# Side-chain swaps in a minibinder against phosphoglycolate phosphatase

The target is a bacterial phosphoglycolate phosphatase.

Target sequence: MNILNNKNYKAILWDNDGILVNTEQWYYKATLEAFASFSIKLSSDDFYTYFLEGSSGTSVYASLHGLSESNIASLKQKRNELYNEYLSKEDIVIEGVKETLEKLKSNYVMAIVTSSRKSHFETIHNRTGLLKYFNFVITREDYAFSKPSPEPYLTAANRSGFNIEECVAIEDSPRGLLAAKAASIDCIVIPNQLTKKADFNGATYKLENITDIPSVLLPNNE

Starting binder: MKEEKFKKLAKNLYAELLWEAQQYAARGLSPKALALLYKEFYKRFKEKSKELGIPESEVEKVFEEIVKEIEKKLEEDKKRRKKR

The two are predicted to dock like this:
């Protein structure tokens, strides 16, 4: 057990986007193209303003541009189809992920806790070769409200069969950290280019690279 | 049992909606954008509450209370920004 943490973790609850896979650029591109198909130009500034760190951007932005609820549903379907197409073609696994999962697999129950819908999740991981490291996944269909609600992590902890103090979350974002904290689950944060300037107060560890995770979780004399 | 599930649903809604409303406020988004955000969350809250068998009048009442609390938090955040 890592003496610095003095915790006996049994389960690692992994965020997907920004931790295991780099998907943001493809979500952006699919969103841009879906709005363009409705003759709405989505600037990069508006994307970061309405869509970053939230789940409601498509509905709000489309409504501001006068789209009906049925057209908004069609736009979301188009975006999801385009996003799925990109995910099926692109190499999106983050550097160091496979190495890190290999080092951890014998010591922990591992799960993915993602904001992705099941169909996108399956498209992402059909090609990554990463699912063999995980015991289960929590997708968007498994909860009513997204991070920073604790619901996704509480759902995962319950399914793991371990107490919340035996779980640790891996996150890249402030809303992910807040979700773990609200669930009373310890959280390792690995900021990326988009989140590195954010406030991560309350993280159990703040690491620079995913490959550093074994150094804080595995026993010193393994 | 239904009452406990509804309270949990409302608490989870508050957490997500407050976060998004705070992002909107910090980025200077219009009152119309904020109103549309509330409308989107009310739609989701109503749908999930119906699955639990909660009367729409109770759903509306609780949502209005949540929005009032969120608006209070946004005003407190605005005062803190003026002090900087």
């Amino acid at each position: 057990m890592n003496i610095l943490n003095n915790k006996n973790y049994k389960a690692i609850l992994w965020d997907n986007d920004g931790i295991l896979v780099n998907t943001e650029q493809w979500y952006y591109k699919a969103t841009l193209e879906a709005f363009a198909s409705f003759s709405i130009k989505l600037s990069s500034d508006d994307f970061y303003t309405y869509f970053l760190e939230g789940s409601s951007g498509t509905s709000v932005y489309a409504s501001l541009h006068g789209l009906s609820e049925s057209n908004i549903a069609s736009l979301k379907q188009k975006r999801n189809e385009l996003y799925n197409e990109y995910l099926s073609k692109e190499d999106i696994v983050i550097e160091g992920v496979k190495e890190t999962l290999e080092k951890l697999k014998s010591n922990y129950v591992m799960a993915i806790v993602t904001s992705s819908r099941k169909s996108h999740f399956e498209t992402i991981h059909n090609r990554t070769g990463l699912l063999k490291y995980f015991n289960f996944v929590i997708t968007r269909e498994d909860y009513a409200f997204s991070k920073p609600s604790p619901e996704p992590y509480l759902t995962a902890a319950n399914r793991s069969g371990f107490n919340i103090e035996e779980c640790v979350a891996i996150e890249d974002s402030p809303r992910g950290l807040l979700a773990a904290k609200a669930a009373s689950i310890d959280c390792i944060v690995i900021p990326n280019q988009l989140t590195k300037k954010a406030d991560f107060n309350g993280a159990t560890y703040k690491l620079e690279n995913i490959t550093d995770i074994p150094s804080v979780l595995l026993p010193n004399n393994e | 049992m239904k009452e406990e599930k509804f309270k949990k649903l409302a608490k989870n809604l508050y957490a997500e909606l407050l976060w998004e409303a705070q992002q909107y406020a910090a980025r200077g988004l219009s009152p119309k954008a904020l109103a549309l955000l509330y409308k989107e969350f009310y739609k989701r809250f109503k749908e999930k509450s119906k699955e639990l068998g909660i009367p729409e009048s109770e759903v509306e009442k609780v949502f209005e209370e949540i929005v009032k609390e969120i608006e209070k938090k946004l005003e407190e955040d605005k005062k803190r920004r003026k002090k900087r």

All structures and outcomes here are computational predictions, and none has been confirmed by experiment.

## 1. Glu16Leu

Glu16Leu, in the binder's first helix, is predicted to be neutral, so the starting design remains the running best. The glutamate hydrogen-bonds to target Ser55 and the backbone of Ser146, whereas leucine keeps only the contact with target Phe145. Binder Arg44 picks up a hydrogen bond to the Ser55 backbone, which may offset the loss.

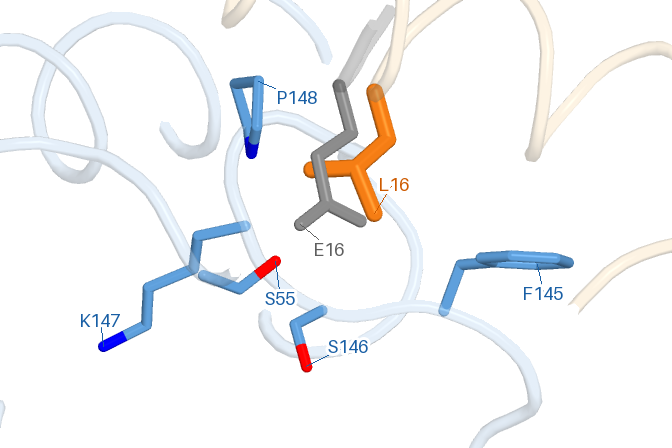
Glu16Leu, with the old side chain in gray, the new one in orange, and target residues including Ser55, Phe145 and Ser146 in blue. In every panel, a dashed line is a polar contact in that particular model; the text goes by what most predictions agree on, which may be fewer bonds.

## 2. Leu13Ala

Leu13Ala is predicted to bind more tightly and becomes the running best. This first-helix position still touches target Phe145 as alanine, and binder Phe45 now reaches that ring too, while binder Asn12 settles against target Ser149. The smaller side chain probably lets its neighbors close in around Phe145.

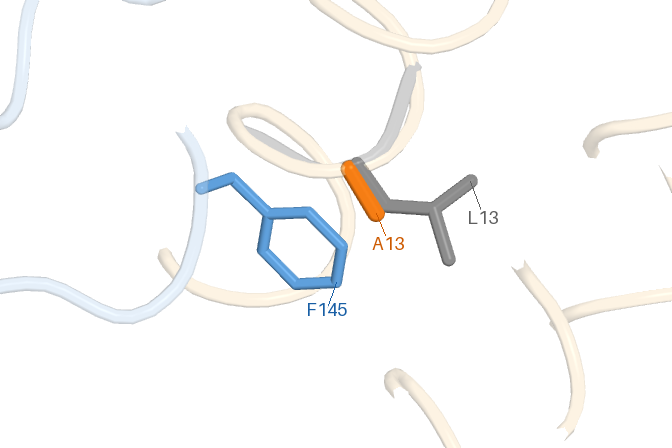
Leu13Ala beside target Phe145.

## 3. Lys48Tyr

Lys48Tyr, in the second helix, is strongly disfavored by the calculation and is dropped. Lysine rests against target Ala144, but tyrosine finds no lasting partner. Binder Arg44 also loses contact with target Phe145, and binder Ala33 with target Leu64, suggesting that the ring disturbs the fit well beyond its own position.

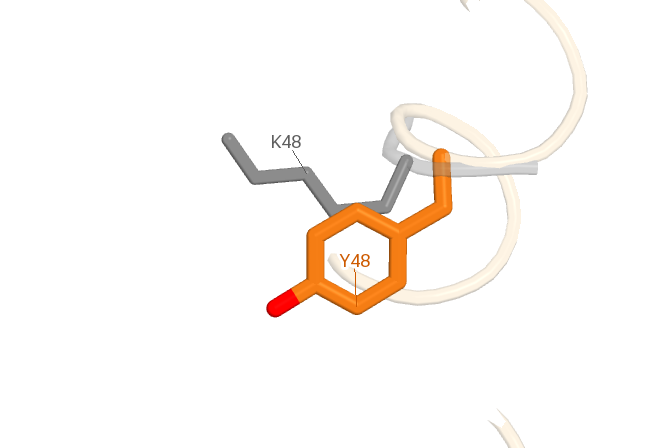
Lys48Tyr, with the old binder laid onto the new pose and no target residue near enough to be drawn.

## 4. Tyr24Leu

Tyr24Leu makes no appreciable difference in silico, and tyrosine stays. Late in the first helix, its ring lies against target Tyr50 and Val60, while leucine reaches only Tyr50. A smaller hydrophobic group seems adequate here, although a new salt bridge between binder Glu16 and target Arg175 may also compensate.

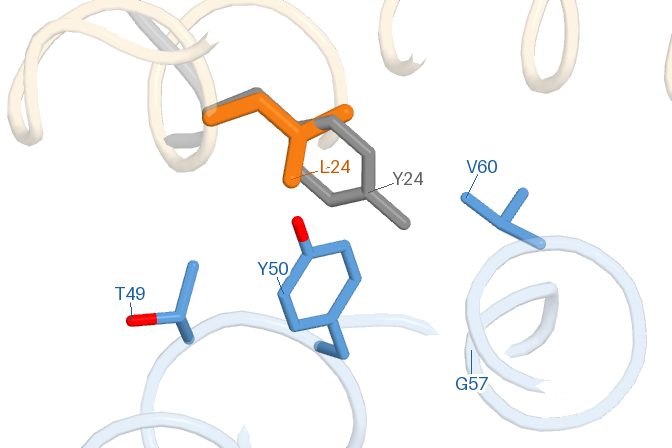
Tyr24Leu with target Thr49, Tyr50, Gly57 and Val60.

## 5. Arg27His

The Arg27His design is about as likely to bind as the running best, by the model, and is not adopted. At this end of the first helix, either side chain touches target Thr49 and the other contacts hold. That modest role apparently needs neither the length nor the full charge of arginine.

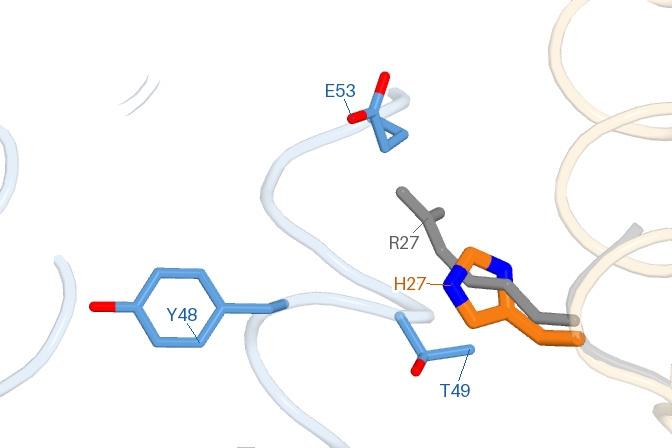
Arg27His near target Tyr48, Thr49 and Glu53.

## 6. Leu29Lys

Leu29Lys, in the loop between the first two helices, is predicted to be beneficial and joins Leu13Ala in the running best. Lysine preserves leucine's contacts with target Thr49 and Tyr50 and adds salt bridges to target Asp45 and Asp46. Binder Arg27 now pairs with Asp45 as well, though some hydrogen bonds elsewhere are lost or rearranged. The gain plausibly comes from a side chain whose hydrocarbon stem does the packing while its charged tip meets an acidic patch.

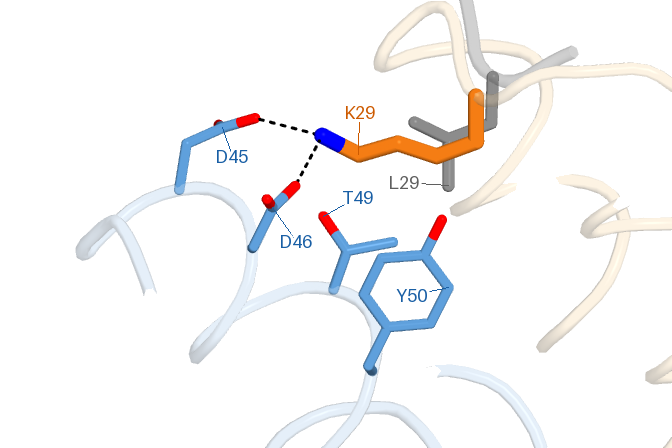
Leu29Lys with target Asp45, Asp46, Thr49 and Tyr50.

## 7. Arg27His

Arg27His, now alongside binder Lys29, is predicted to be neutral, so arginine is retained. This time the swap gives up a salt bridge to target Asp45, but histidine hydrogen-bonds to the same aspartate and stays against target Tyr48. One polar interaction appears to stand in for the other.

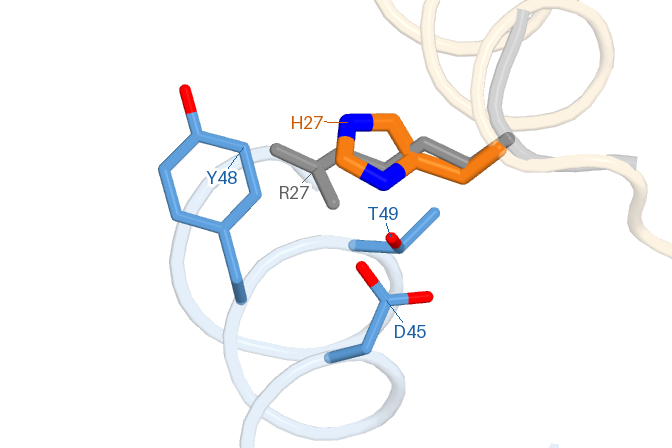
Arg27His with target Asp45, Tyr48 and Thr49.

## 8. Tyr24Leu

Tyr24Leu, repeated on the new running best, leaves predicted binding about the same and is not carried forward. Tyrosine now spans target Thr49, Tyr50 and Val60, and leucine again keeps only Tyr50. With no compensating contact this time, covering Tyr50 looks like the more important part of the job.

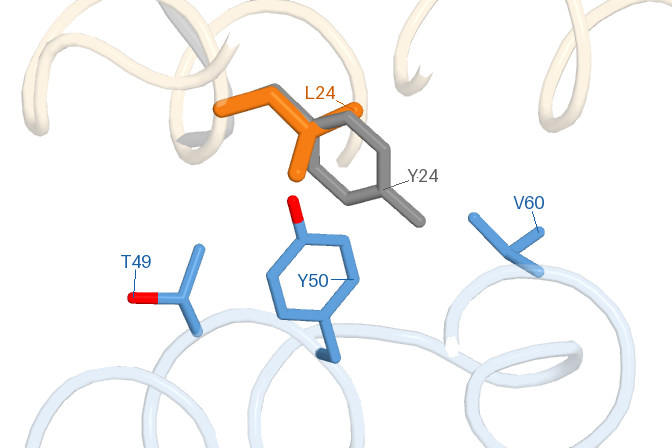
Tyr24Leu beside target Thr49, Tyr50 and Val60.

## 9. Phe41Met

Phe41Met underperforms in silico, and the second helix keeps its phenylalanine. Both side chains touch target Phe145, but with methionine, binder Glu40 loses contact with target Ser56 and binder Arg44 loses its hydrogen bond to the target Ala144 backbone. A rigid ring may support this cluster better than a flexible chain does.

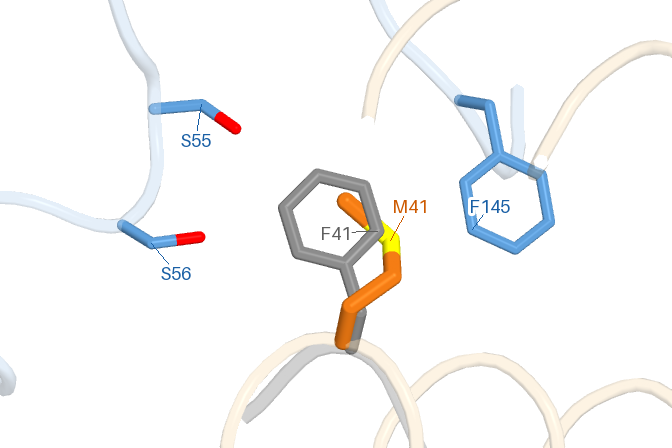
Phe41Met with target Ser55, Ser56 and Phe145.

## 10. Asn12Leu

Asn12Leu, in the first helix, is predicted to bind more weakly and is set aside. Asparagine lies against target Phe145 and Ser149 and hydrogen-bonds to the serine. Leucine bonds to Ser149 through its backbone and instead contacts target Pro150 and Glu151. A small polar side chain seems better suited to this edge of the Phe145 site.

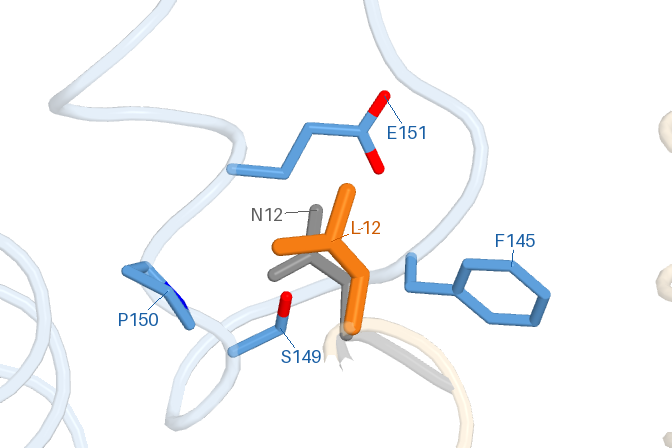
Asn12Leu among target Phe145, Ser149, Pro150 and Glu151.

## 11. Lys83Ala

The calculation is indifferent to Lys83Ala, and the running best stands. The position lies in the third helix, near the binder's C-terminus, and neither residue makes a persistent contact with the target, so there is little at the interface for the swap to change.

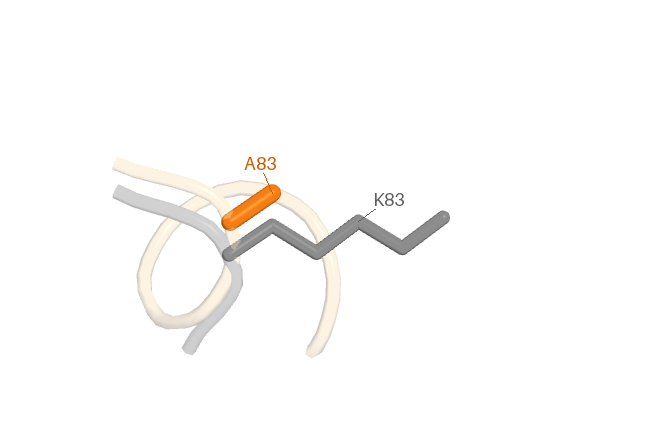
Lys83Ala, with no target residue close enough to be drawn.

## 12. Arg44Ala

Arg44Ala is predicted to be deleterious and is not kept. From the second helix, arginine hydrogen-bonds to target Ser55 and the Ala144 backbone while leaning on Phe145, and alanine retains only the ring contact. The swap also removes a positive charge close to target Arg140, but the hydrogen bonds appear to be worth more than any relief from repulsion.

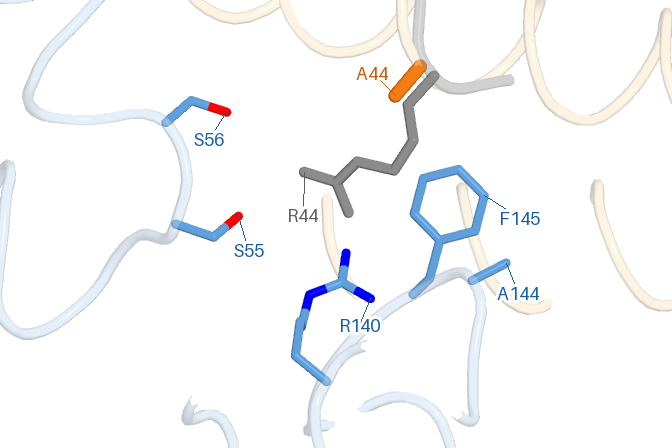
Arg44Ala with target Ser55, Ser56, Arg140, Ala144 and Phe145.

## 13. Glu20Arg

Glu20Arg, a charge reversal in the first helix, comes out about even in the calculation, so glutamate stays. The glutamate hydrogen-bonds to target Ser55 and forms a salt bridge with target Arg175. Arginine gives up those bonds and puts a like charge near Arg175, while gaining a hydrogen bond to the target Glu53 backbone. The contacts do not fully explain why this costs so little.

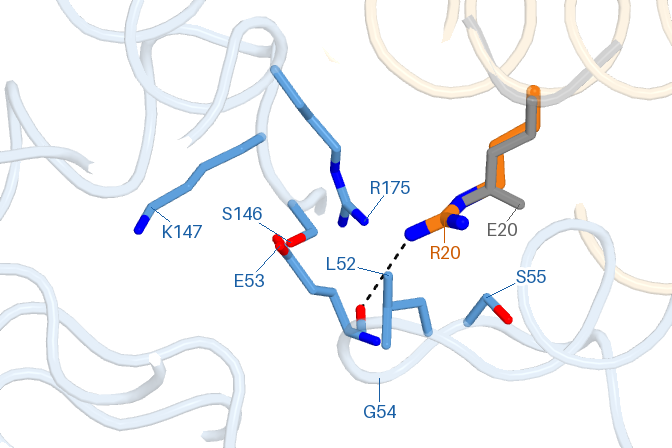
Glu20Arg among target residues including Glu53, Gly54, Ser55 and Arg175.

## 14. Ala33Val

The Ala33Val design is less likely to bind, by the model, and is discarded. Early in the second helix, either residue touches target Tyr50 and Leu64. Valine brings new contacts elsewhere, but binder Lys29 loses its salt bridge to target Asp45 and binder Lys32 comes off Leu64. The branched side chain may nudge this corner of the binder out of place.

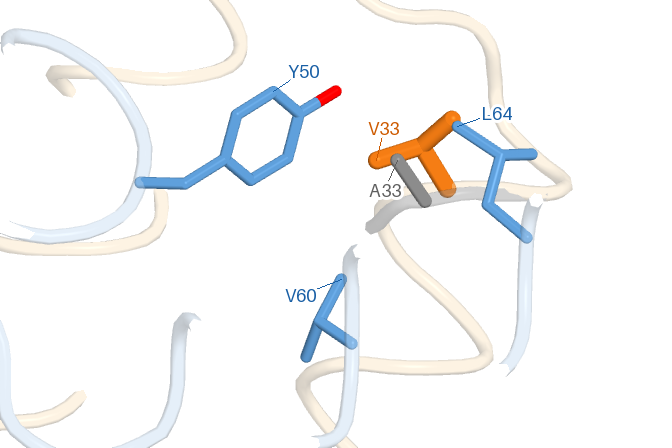
Ala33Val with target Tyr50, Val60 and Leu64.

## 15. Lys32Leu

Lys32Leu has a neutral predicted effect, leaving the running best as it is. Both side chains reach from the second helix to target Leu64, and no other contact changes. The lysine's hydrocarbon stem presumably already supplies what leucine would offer.

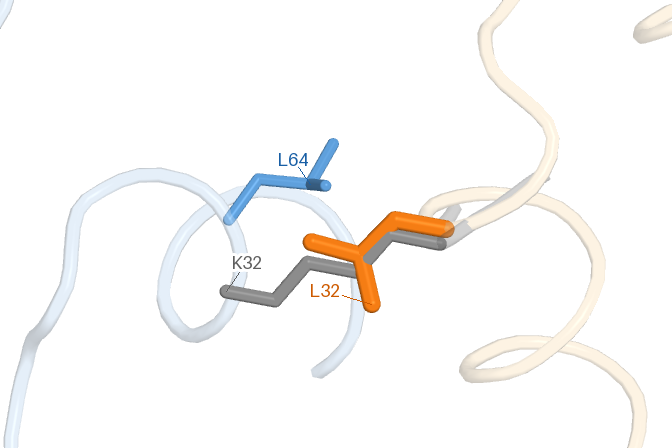
Lys32Leu next to target Leu64.

## 16. Tyr24Asp

Tyr24Asp is predicted to bind far more weakly and is rejected. Aspartate holds none of the ring's contacts with target Thr49, Tyr50 and Val60. The binder shifts, losing the hydrogen bonds from its Glu16 to target Ser55 and from its Trp19 to target Glu53. Since leucine is tolerated here, the likely problem is a short, charged group on a surface that needs hydrophobic cover.

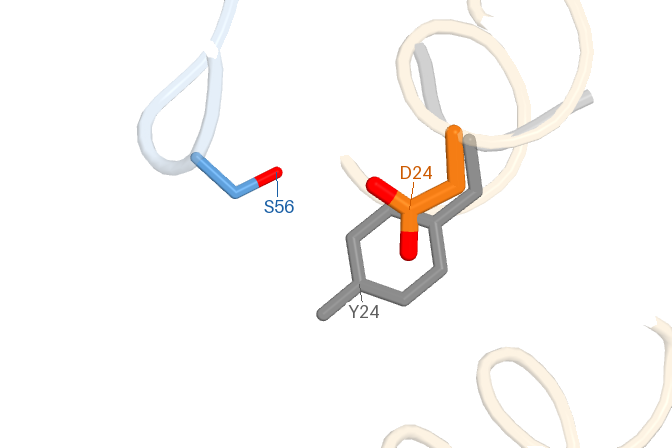
Tyr24Asp near target Ser56, with the old binder laid onto the new pose.

## 17. Leu9Trp

Leu9Trp underperforms by a wide margin in silico, so the first helix keeps its leucine. Leucine sits against target Phe145, whereas tryptophan has no stable contact with the target. Binder Ala13 also loses Phe145, and binder Asn12 and Ala15 no longer nestle against target Ser149. The indole is probably too bulky for this closely fitted site.

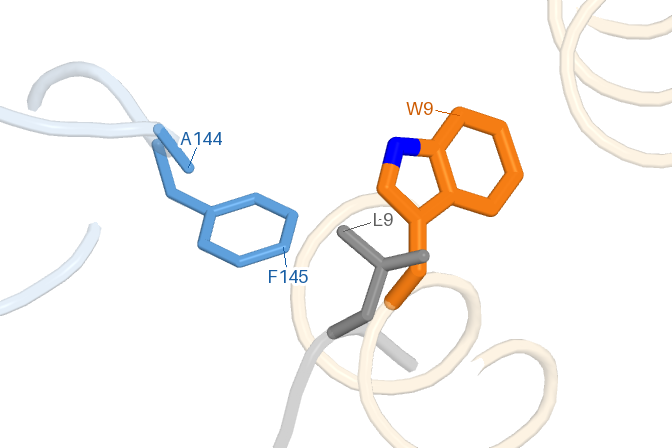
Leu9Trp with target Ala144 and Phe145.

## The final design and what the target favors

The best design carries Leu13Ala and Leu29Lys. It is predicted to bind much more tightly than the starting binder, and its interface is modelled with confidence.

Final binder: MKEEKFKKLAKNAYAELLWEAQQYAARGKSPKALALLYKEFYKRFKEKSKELGIPESEVEKVFEEIVKEIEKKLEEDKKRRKKR

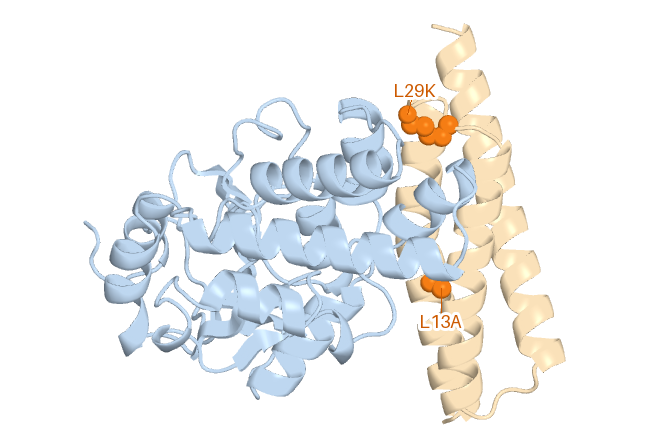
The final complex, with the target in pale blue, the binder in pale orange, and the Leu13Ala and Leu29Lys side chains as orange spheres.

The predictions favor a snug enclosure for target Phe145, formed by binder Leu9, Asn12, Ala13, Glu16, Phe41, Arg44 and Phe45. Shape seems to count for more than added hydrophobic bulk: the preferred residues are leucine at 9, a polar amide at 12, a small side chain at 13 and an aromatic ring at 41. A hydrogen-bonding arginine is favored at 44 despite the like charge nearby, as is lysine at 48 against target Ala144.

At the other end of the interface, the calculation favors a long, positive side chain at binder position 29, facing target Asp45 and Asp46. Next to target Tyr50, it prefers hydrophobic cover from position 24, either tyrosine or leucine, and a small residue at 33. Between the two regions, binder Trp19 lies against target Glu53, Pro148, Pro174, Arg175 and Leu178, although no swap tests its importance.

Binder positions 16, 20, 27 and 32 accept the swaps tried without predicted gain. The changes most strongly disfavored are large rings at 9 or 48 and aspartate at 24, each of which loses its own contacts with the target and disturbs others across the interface.